Nanobody designs against the F28J7.36 protein

A glutamate on one helix of the F28J7.36 protein marked the target site, with an arginine a turn before it and a threonine a turn after. The site continued through a loop into a strand. The target came from fabids, and the sequence may be a single domain. All structures and outcomes here were computed by structure prediction, not measured, and real binding may differ.

Target sequence: MGSGAKKVLLTSNGDGISQNIAFHLVKQGCRLVLMGNEEGLRSIGEKITGAIKGAFPVEVVGMDMEEEREASFDEAVDKACRILGNLDAFVHCYTYEGNSFSLSHLYPHCR

Starting nanobody: EVQLVESGGGVVQPGGSLRLSCVASRIIVSKYIMAWYRQTPGNQRDWLATITKDGNLNYADSVKGRFTVSRDNAKNTVYLQMNSLRPEDTALYYCRDYSSNYWGQGTLVTVSS

Computed backbone of the complex, before any changes:
């Protein structure tokens, strides 16, 4: 479980669905970075990190999900990649209230 | 603001032991998730060990069985006991208050003949 841990980037608005996904990923032994509102996600990450025995600490990268500049998204992905070293999976679990938000980066990868 | 000061690093032979200390100010270590990381040049910081608020201990596979994290609430200090040290354990060791995301400045451990 440990040396082959999957490295996952998960976008989250902090809702129950993304929390459940994050919890299950960490319980399966994944290394997880949450991306979104840093303060709210850090509280979630603390809860998960504290609850699961043997877990890698959940890491958080702040991103203003209402910011539409692609450079802001790229910067956040770069930070996540530096934390993880590489990226095995990207899970987009963020819904912008009011309108669907078009994501032009379907398959981010570490560079 | 939170300050974390690591100490106890030094030069040690393979197979030796060191105990690192992390003294905290402006937080009470038992109320936060505290962790140890290490970093070699050109690499990201690697997680080593966590002590949770409830006292649960978690370790990375690379150090499990050799390193022990603990805390002394009276001294507001977190420890990393490192046994059976290997040359690959040479690194700068950091204490982290995970809950508020504060880091210390690190203490250097060198394992060499």
């Amino acid at each position: 479980m440990g040396s082959g841990a999957k490295k996952v980037l998960l976008t989250s608005n902090g809702d129950g669905i993304s929390q459940n996904i994050a919890f299950h990923l960490v319980k399966q032994g994944c290394r997880l970075v949450l991306m979104g509102n840093e303060e709210g996600l850090r509280s979630i990450g603390e809860k998960i990190t504290g609850a699961i025995k043997g877990a890698f600490p959940v890491e958080v990268v702040g991103m203003d999900m209402e910011e539409e500049r692609e450079a802001s998204f790229d910067e956040a992905v770069d930070k996540a990649c530096r934390i993880l070293g590489n990226l095995d999976a990207f899970v987009h679990c963020y819904t912008y209230e009011g309108n669907s938000f078009s994501l032009s980066h379907l398959y981010p990868h570490c560079r | 603001e939170v300050q974390l000061v690591e100490s106890g690093g030094g030069v040690v032979q393979p197979g030796g032991s060191l105990r690192l200390s992390c003294v905290a100010s402006r937080i009470i270590v038992s109320k936060y998730i505290m962790a140890w990381y290490r970093q070699t040049p050109g690499n990201q910081r690697d997680w080593l060990a966590t002590i949770t608020k409830d006292g649960n201990l978690n370790y990375a596979d690379s150090v499990k069985g050799r390193f022990t994290v603990s805390r002394d609430n009276a001294k507001n200090t977190v420890y990393l006991q490192m046994n059976s040290l290997r040359p690959e354990d040479t690194a700068l060791y950091y204490c982290r208050d995970y809950s508020s995301n504060y880091w210390g400045q690190g203490t250097l451990v060198t394992v060499s003949s």

Residues are numbered sequentially along each chain, without an antibody numbering scheme. In the starting model, the binder's CDR3 lay against the helix and strand, its CDR2 met the helix and loop, and I33 of its CDR1 rested on target E46 and T49. The binder's framework also took part, through Y37, Q44 and W47. Each design was made from the best one so far, called the working design, and compared with it. Substitutions always refer to the binder.

1. T52D had a strongly negative predicted effect. The CDR2 threonine had only grazed target T49 and G50, yet with aspartate the model could not place the binder reliably. A carboxylate is costly to strip of water, and this stretch of helix probably offered nothing in return. The starting sequence remained the working design.

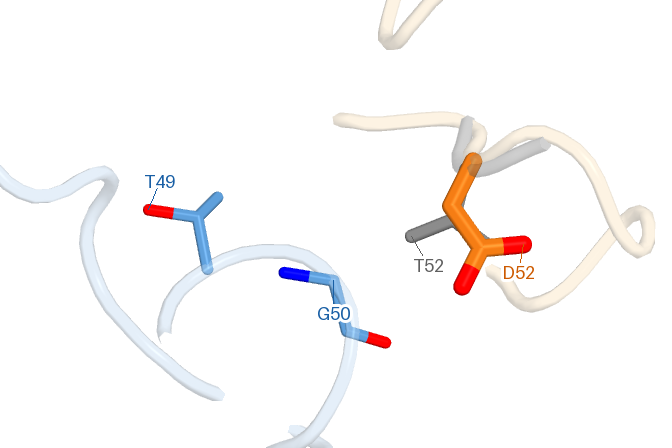
T52D overlaid on the earlier pose near target T49 and G50, with the old side chain in gray, the new one in orange and target residues in blue. These views use one predicted model apiece and draw its polar contacts as dashes; the text follows the consensus of the predictions, so the two can differ.

2. With N101H, predicted affinity decreased sharply. The CDR3 asparagine had lain against target R42, and histidine left no dependable binding arrangement. The bulkier ring may have fitted poorly beside the arginine. Asparagine was kept.

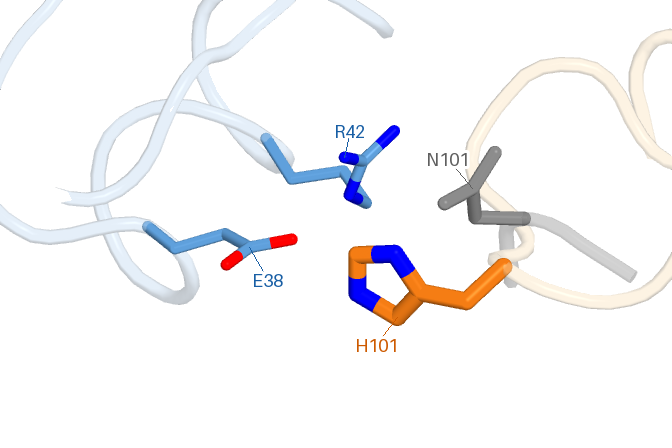
N101H overlaid on the earlier pose, with target E38 and R42.

3. D54S came out behind in the prediction. Neither side chain made a lasting target contact from this CDR2 position. Elsewhere, binder Y98 lost its hydrogen bond to the backbone of target G45 and its packing against target T49. The effect therefore seemed indirect, perhaps a small shift in how the binder sat, and aspartate stayed.

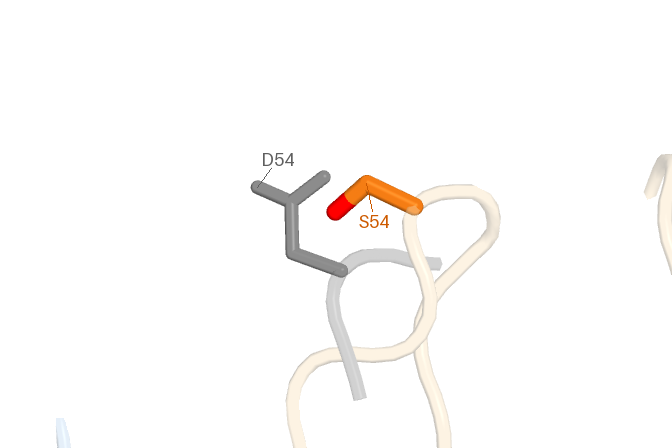
D54S, with no target residue near enough to be drawn.

4. K53S made a much poorer predicted binder. The CDR2 lysine had formed a salt bridge with target E46, the helix glutamate, and without it the model found no convincing complex. Serine is short and uncharged, so the likely cause was the loss of that charge pair. The substitution was dropped.

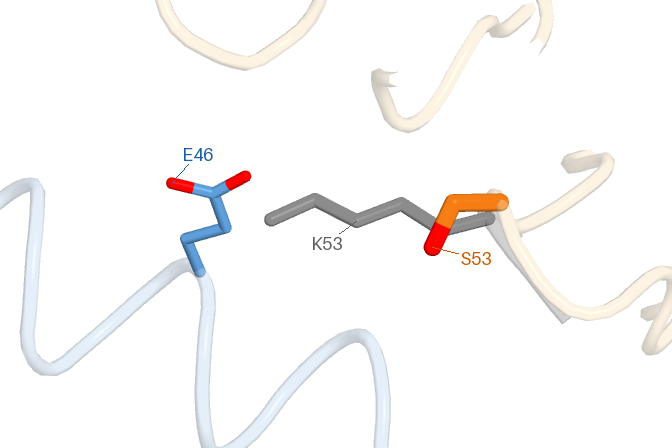
K53S overlaid on the earlier pose, with target E46.

5. Under N58V+Y98S, the modelled interface deteriorated severely. Binder N58 in CDR2 had touched target K53 and G54 and hydrogen-bonded to the backbone of the latter. Binder Y98 in CDR3 had packed against target G45, E46, T49, P57 and V58, with hydrogen bonds to T49 and to the backbone of G45 and V58. Valine has no polar side-chain group, and serine covers far less surface than tyrosine. The placement became uncertain, the two effects could not be separated, and neither change was kept.

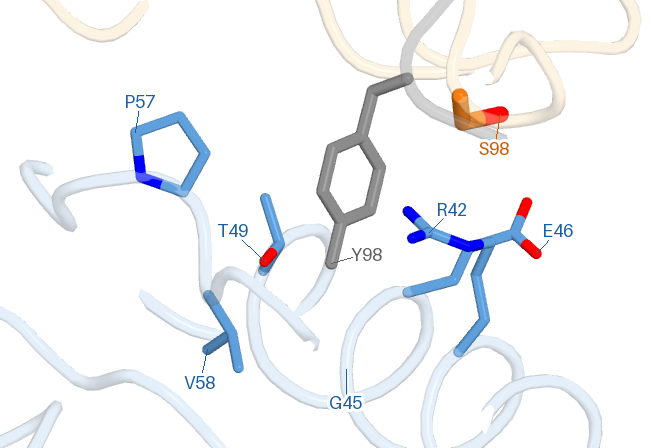
Y98S overlaid on the earlier pose, with target G45, E46, T49, P57 and V58.

6. Y98K+N101R fell far behind in the prediction. The tyrosine's contacts across helix, loop and strand and the asparagine's contact with target R42 gave way to an unresolved complex. Lysine lacks a flat packing face, and arginine at binder position 101 may have been repelled by target R42. Either could have been enough, and both were discarded.

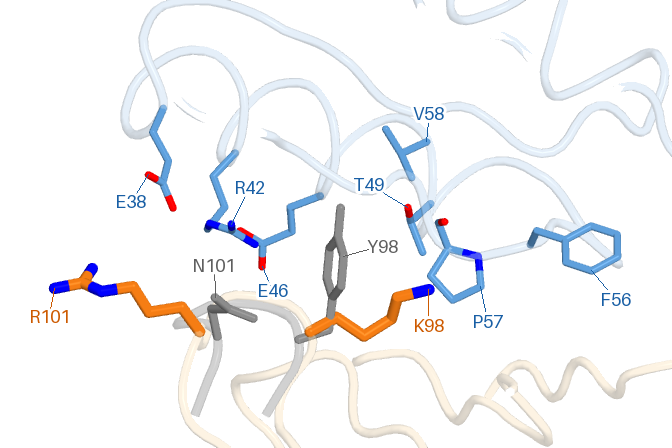
Y98K+N101R overlaid on the earlier pose, with target residues including E38, R42, E46 and T49.

7. For R96Q+S99N, the predicted effect was heavily negative. In CDR3, binder R96 had formed a salt bridge with target E59 while lying close to the like charge of target R42, and binder S99 had hydrogen-bonded to target E46. Glutamine removed the possible repulsion along with the salt bridge, while asparagine put a larger group beside the glutamate. No reliable pose emerged to show which mattered more, and the pair was set aside.

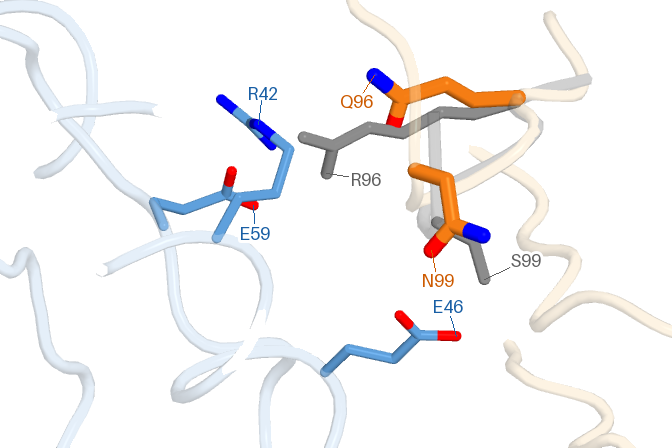
R96Q+S99N overlaid on the earlier pose, with target R42, E46 and E59.

8. Y98R decreased predicted affinity by a wide margin. The model no longer settled on a position for the binder. Arginine can donate hydrogen bonds and might have paired with target E46, but its flexible, charged side chain apparently could not replace a ring packed between target T49 and P57. Tyrosine stayed.

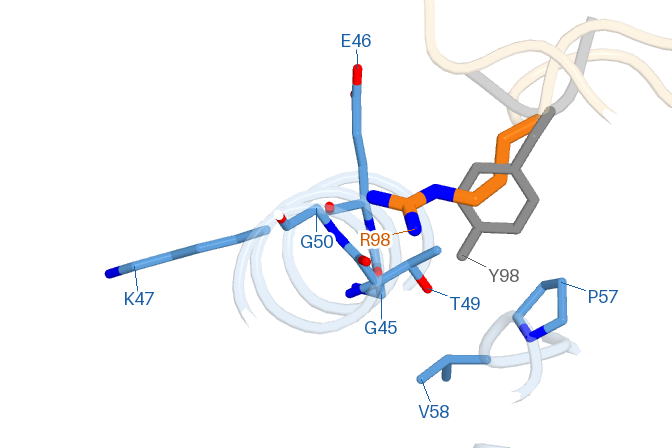
Y98R overlaid on the earlier pose, with target residues including G45, E46, T49, P57 and V58.

9. Y98H was a far poorer predicted binder. Histidine kept an aromatic ring and polar atoms, yet gave no trustworthy complex. Being shorter than tyrosine, it probably could not both cover the same surface and reach the backbone of target G45 and V58. It was not carried forward.

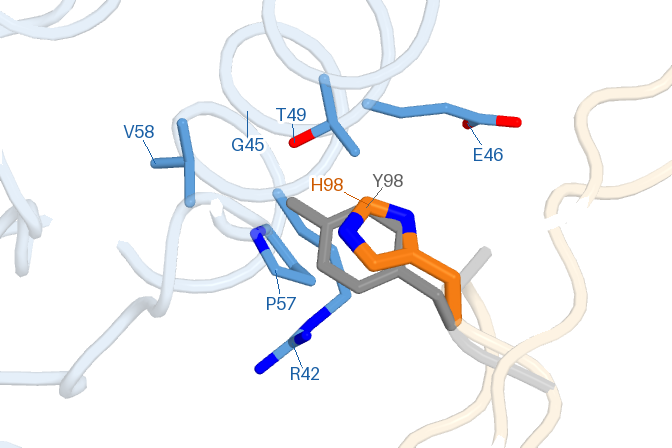
Y98H overlaid on the earlier pose, with target R42, G45, E46, T49, P57 and V58.

10. With Y98F, the modelled interface deteriorated greatly. Phenylalanine kept the ring that had packed against the target and removed only the hydroxyl, but even this left the binder's position in doubt. That suggested the hydroxyl's hydrogen bonding in the pocket around target G45, T49 and V58 was needed alongside the packing. The working design kept its tyrosine.

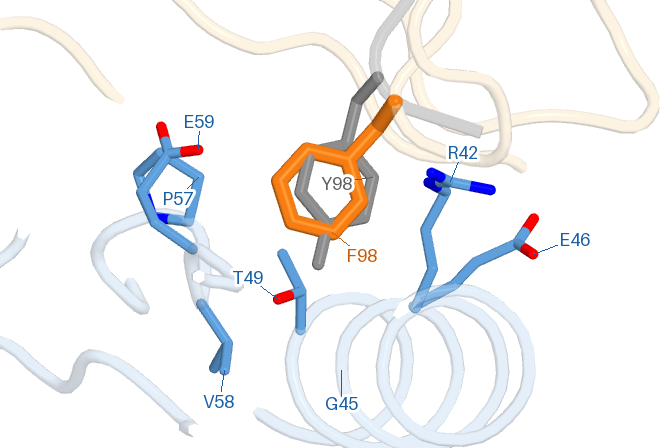
Y98F, with target residues including G45, E46, T49, P57 and V58.

11. The predicted effect of T52A+Y98G was strongly negative. Alanine trimmed a side chain that had only brushed target T49 and G50, while glycine removed the tyrosine's ring and hydroxyl altogether. No credible complex remained. The earlier single substitutions at binder position 98 made glycine the likelier cause, though alanine was not tested alone. Neither was retained.

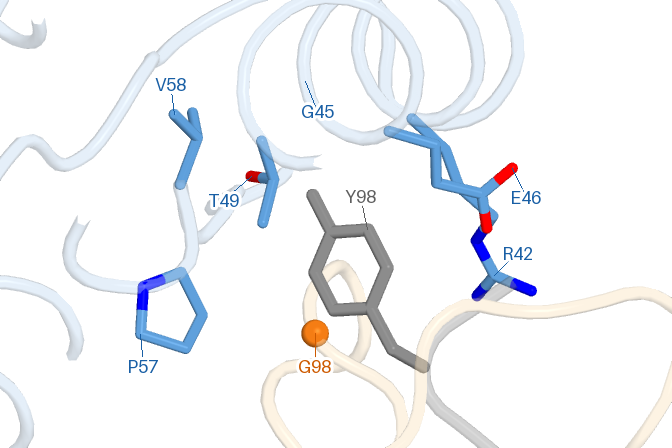
Y98G, with target R42, G45, E46, T49, P57 and V58.

12. N58D came out far behind in the prediction. The asparagine had rested on the target loop and bonded to the backbone of target G54, whereas aspartate produced no dependable pose. The two are almost the same size, so the inferred problem was a negative charge placed against the loop's backbone oxygens. The substitution was discarded.

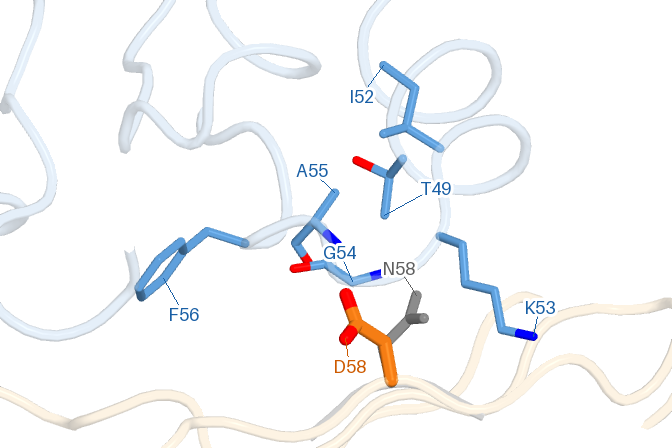
N58D overlaid on the earlier pose, with target residues including K53, G54, A55 and F56.

13. On S99G, predicted affinity decreased steeply. Serine had hydrogen-bonded to target E46, and with glycine the model lost a clear placement for the binder. Removing the hydroxyl may have been responsible, as may the extra flexibility glycine brought next to binder Y98. Serine was kept.

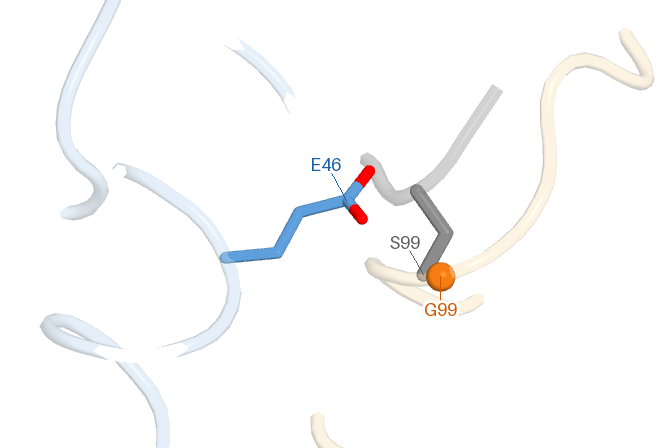
S99G, with target E46.

14. N58Q+N101D made a much poorer predicted binder. The two asparagines had contacted the target loop and target R42, respectively, and the variant had no well-defined pose. Glutamine may have been too long for the space at target G54. Aspartate could in principle have paired with the arginine, but any such benefit was impossible to judge in this combination. Both were dropped.

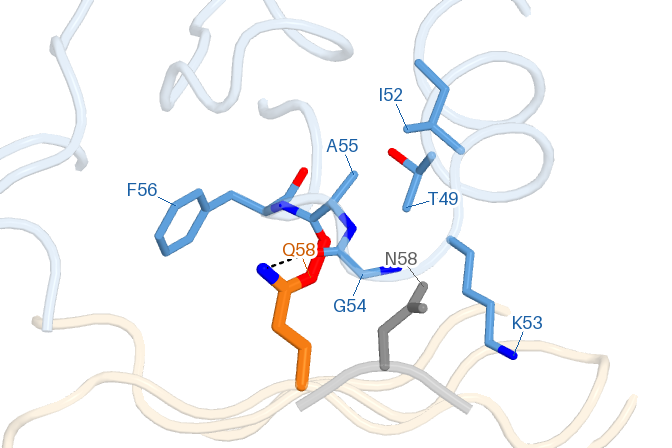
N58Q, with target residues including K53, G54, A55 and F56.

15. With T52H, the modelled interface improved. Where threonine had only skimmed target T49 and G50, histidine packed against T49. The larger ring probably filled a gap beside the helix without the negative charge that aspartate had brought. This became the working design.

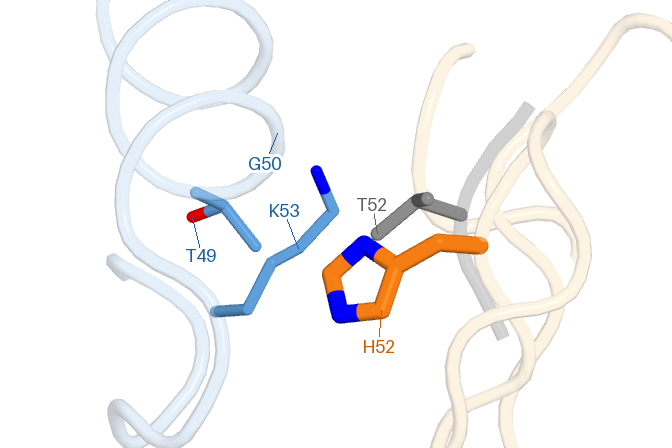
T52H, with target T49, G50 and K53.

16. Y98H, now made alongside binder H52, had a severely negative predicted effect. The tyrosine's packing and hydrogen bonds from target G45 to V58 again gave way to an uncertain complex. The added CDR2 contact apparently could not make up for a shorter ring in this pocket, and the working design stayed as it was.

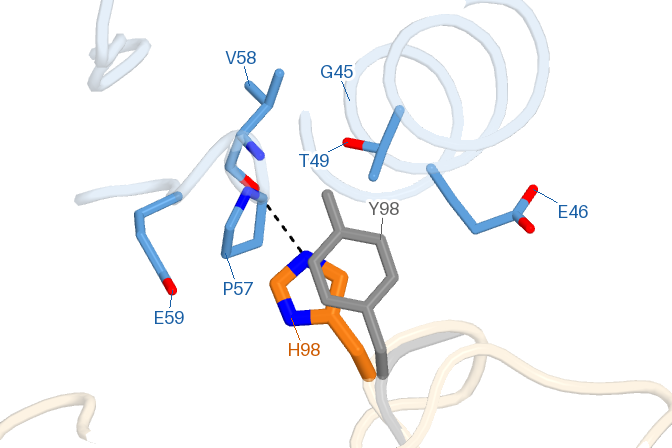
Y98H, with target G45, E46, T49, P57, V58 and E59.

17. K53R increased predicted affinity. Arginine preserved the salt bridge that lysine had made with target E46, and binder N58 gained a hydrogen bond to the backbone of target A55. The longer reach and broader charged group may have met the glutamate more comfortably and let CDR2 settle against the loop. Arginine joined H52 in the working design.

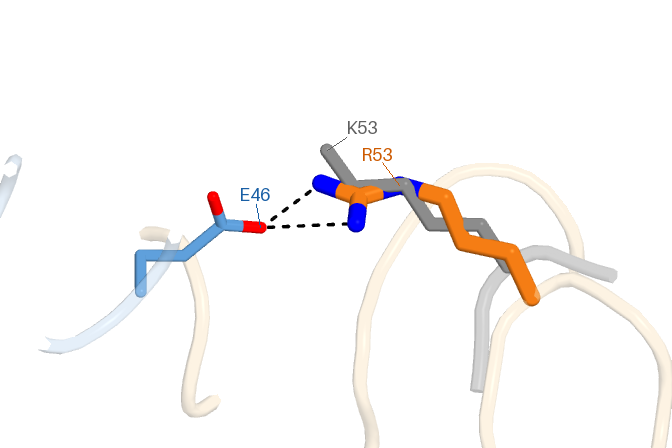
K53R, with target E46.

18. N58P was a poorer predicted binder. Proline still packed against target G54, but the asparagine's hydrogen bonds to the backbone of target G54 and A55 were gone. Proline also restricts the binder's own backbone and lacks an amide hydrogen, so the cost may have come from local strain as much as from the missing bonds. It was not adopted.

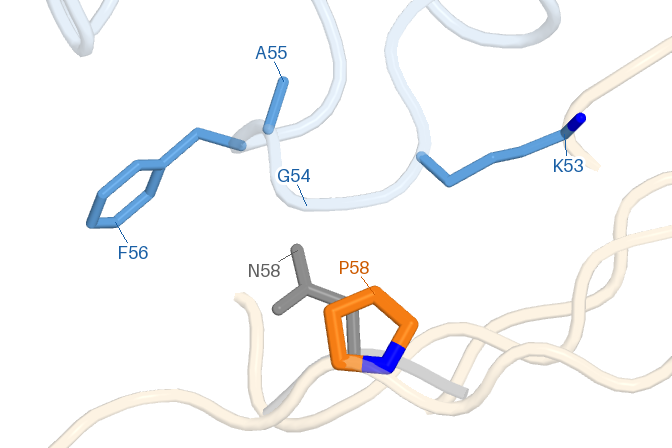
N58P, with target K53, G54, A55 and F56.

19. N58A+S100E came out ahead in the prediction. Alanine kept the packing against target G54 and gave up the same hydrogen bonds as proline, suggesting that they were dispensable in this setting. Neither serine nor glutamate at CDR3 position 100 held a lasting target contact, and binder N101 lost a hydrogen bond to target R42. The contacts did not explain the gain, and neither substitution could be credited alone. Both were carried forward.

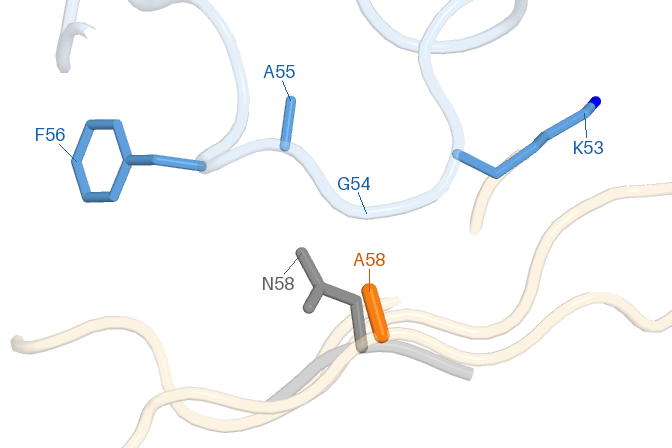
N58A, with target K53, G54, A55 and F56.

The best design overall carried T52H+K53R+N58A+S100E. It was a far better predicted binder than the start, and its interface was modelled with confidence.

Final nanobody: EVQLVESGGGVVQPGGSLRLSCVASRIIVSKYIMAWYRQTPGNQRDWLATIHRDGNLAYADSVKGRFTVSRDNAKNTVYLQMNSLRPEDTALYYCRDYSENYWGQGTLVTVSS

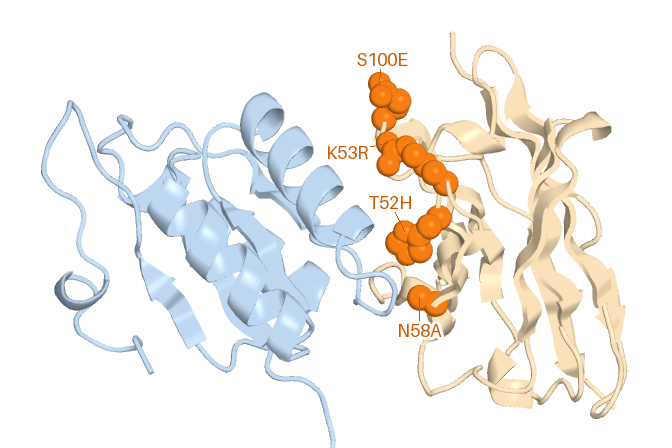
The whole final complex, with the target in pale blue, the binder in pale orange and the side chains that differ from the start as orange spheres.

The predictions favored a CDR3 anchored by tyrosine at binder position 98, its ring against target E46, T49, P57 and V58 and its hydroxyl available for hydrogen bonding. Every replacement fared badly, even phenylalanine. Around target E46, they favored a positive side chain at binder position 53, preferably arginine, and a small hydrogen-bond donor, serine, at 99. Asparagine was the preferred residue of those tried at binder position 101, beside target R42.

In CDR2, the predictions favored histidine at 52, which in the final model packed against target T49 and K53 and bonded to the backbone of K53. That target lysine also met binder N56 and formed a salt bridge with binder D54. At binder position 58, a compact, neutral side chain suited target G54: asparagine, or alanine when accompanied by E100.

Binder R96 and Y37 held target E59 throughout the comparison of start and finish, while binder I33 lay on the helix, W47 covered target F56 and P57, and Q44 finished against target R82 and I83. None of these binder residues was tested alone. The predictions argued against aspartate at binder position 52 or 58, proline at 58, serine at 53 or 54, glycine at 99, histidine at 101, and anything other than tyrosine among the residues tried at 98.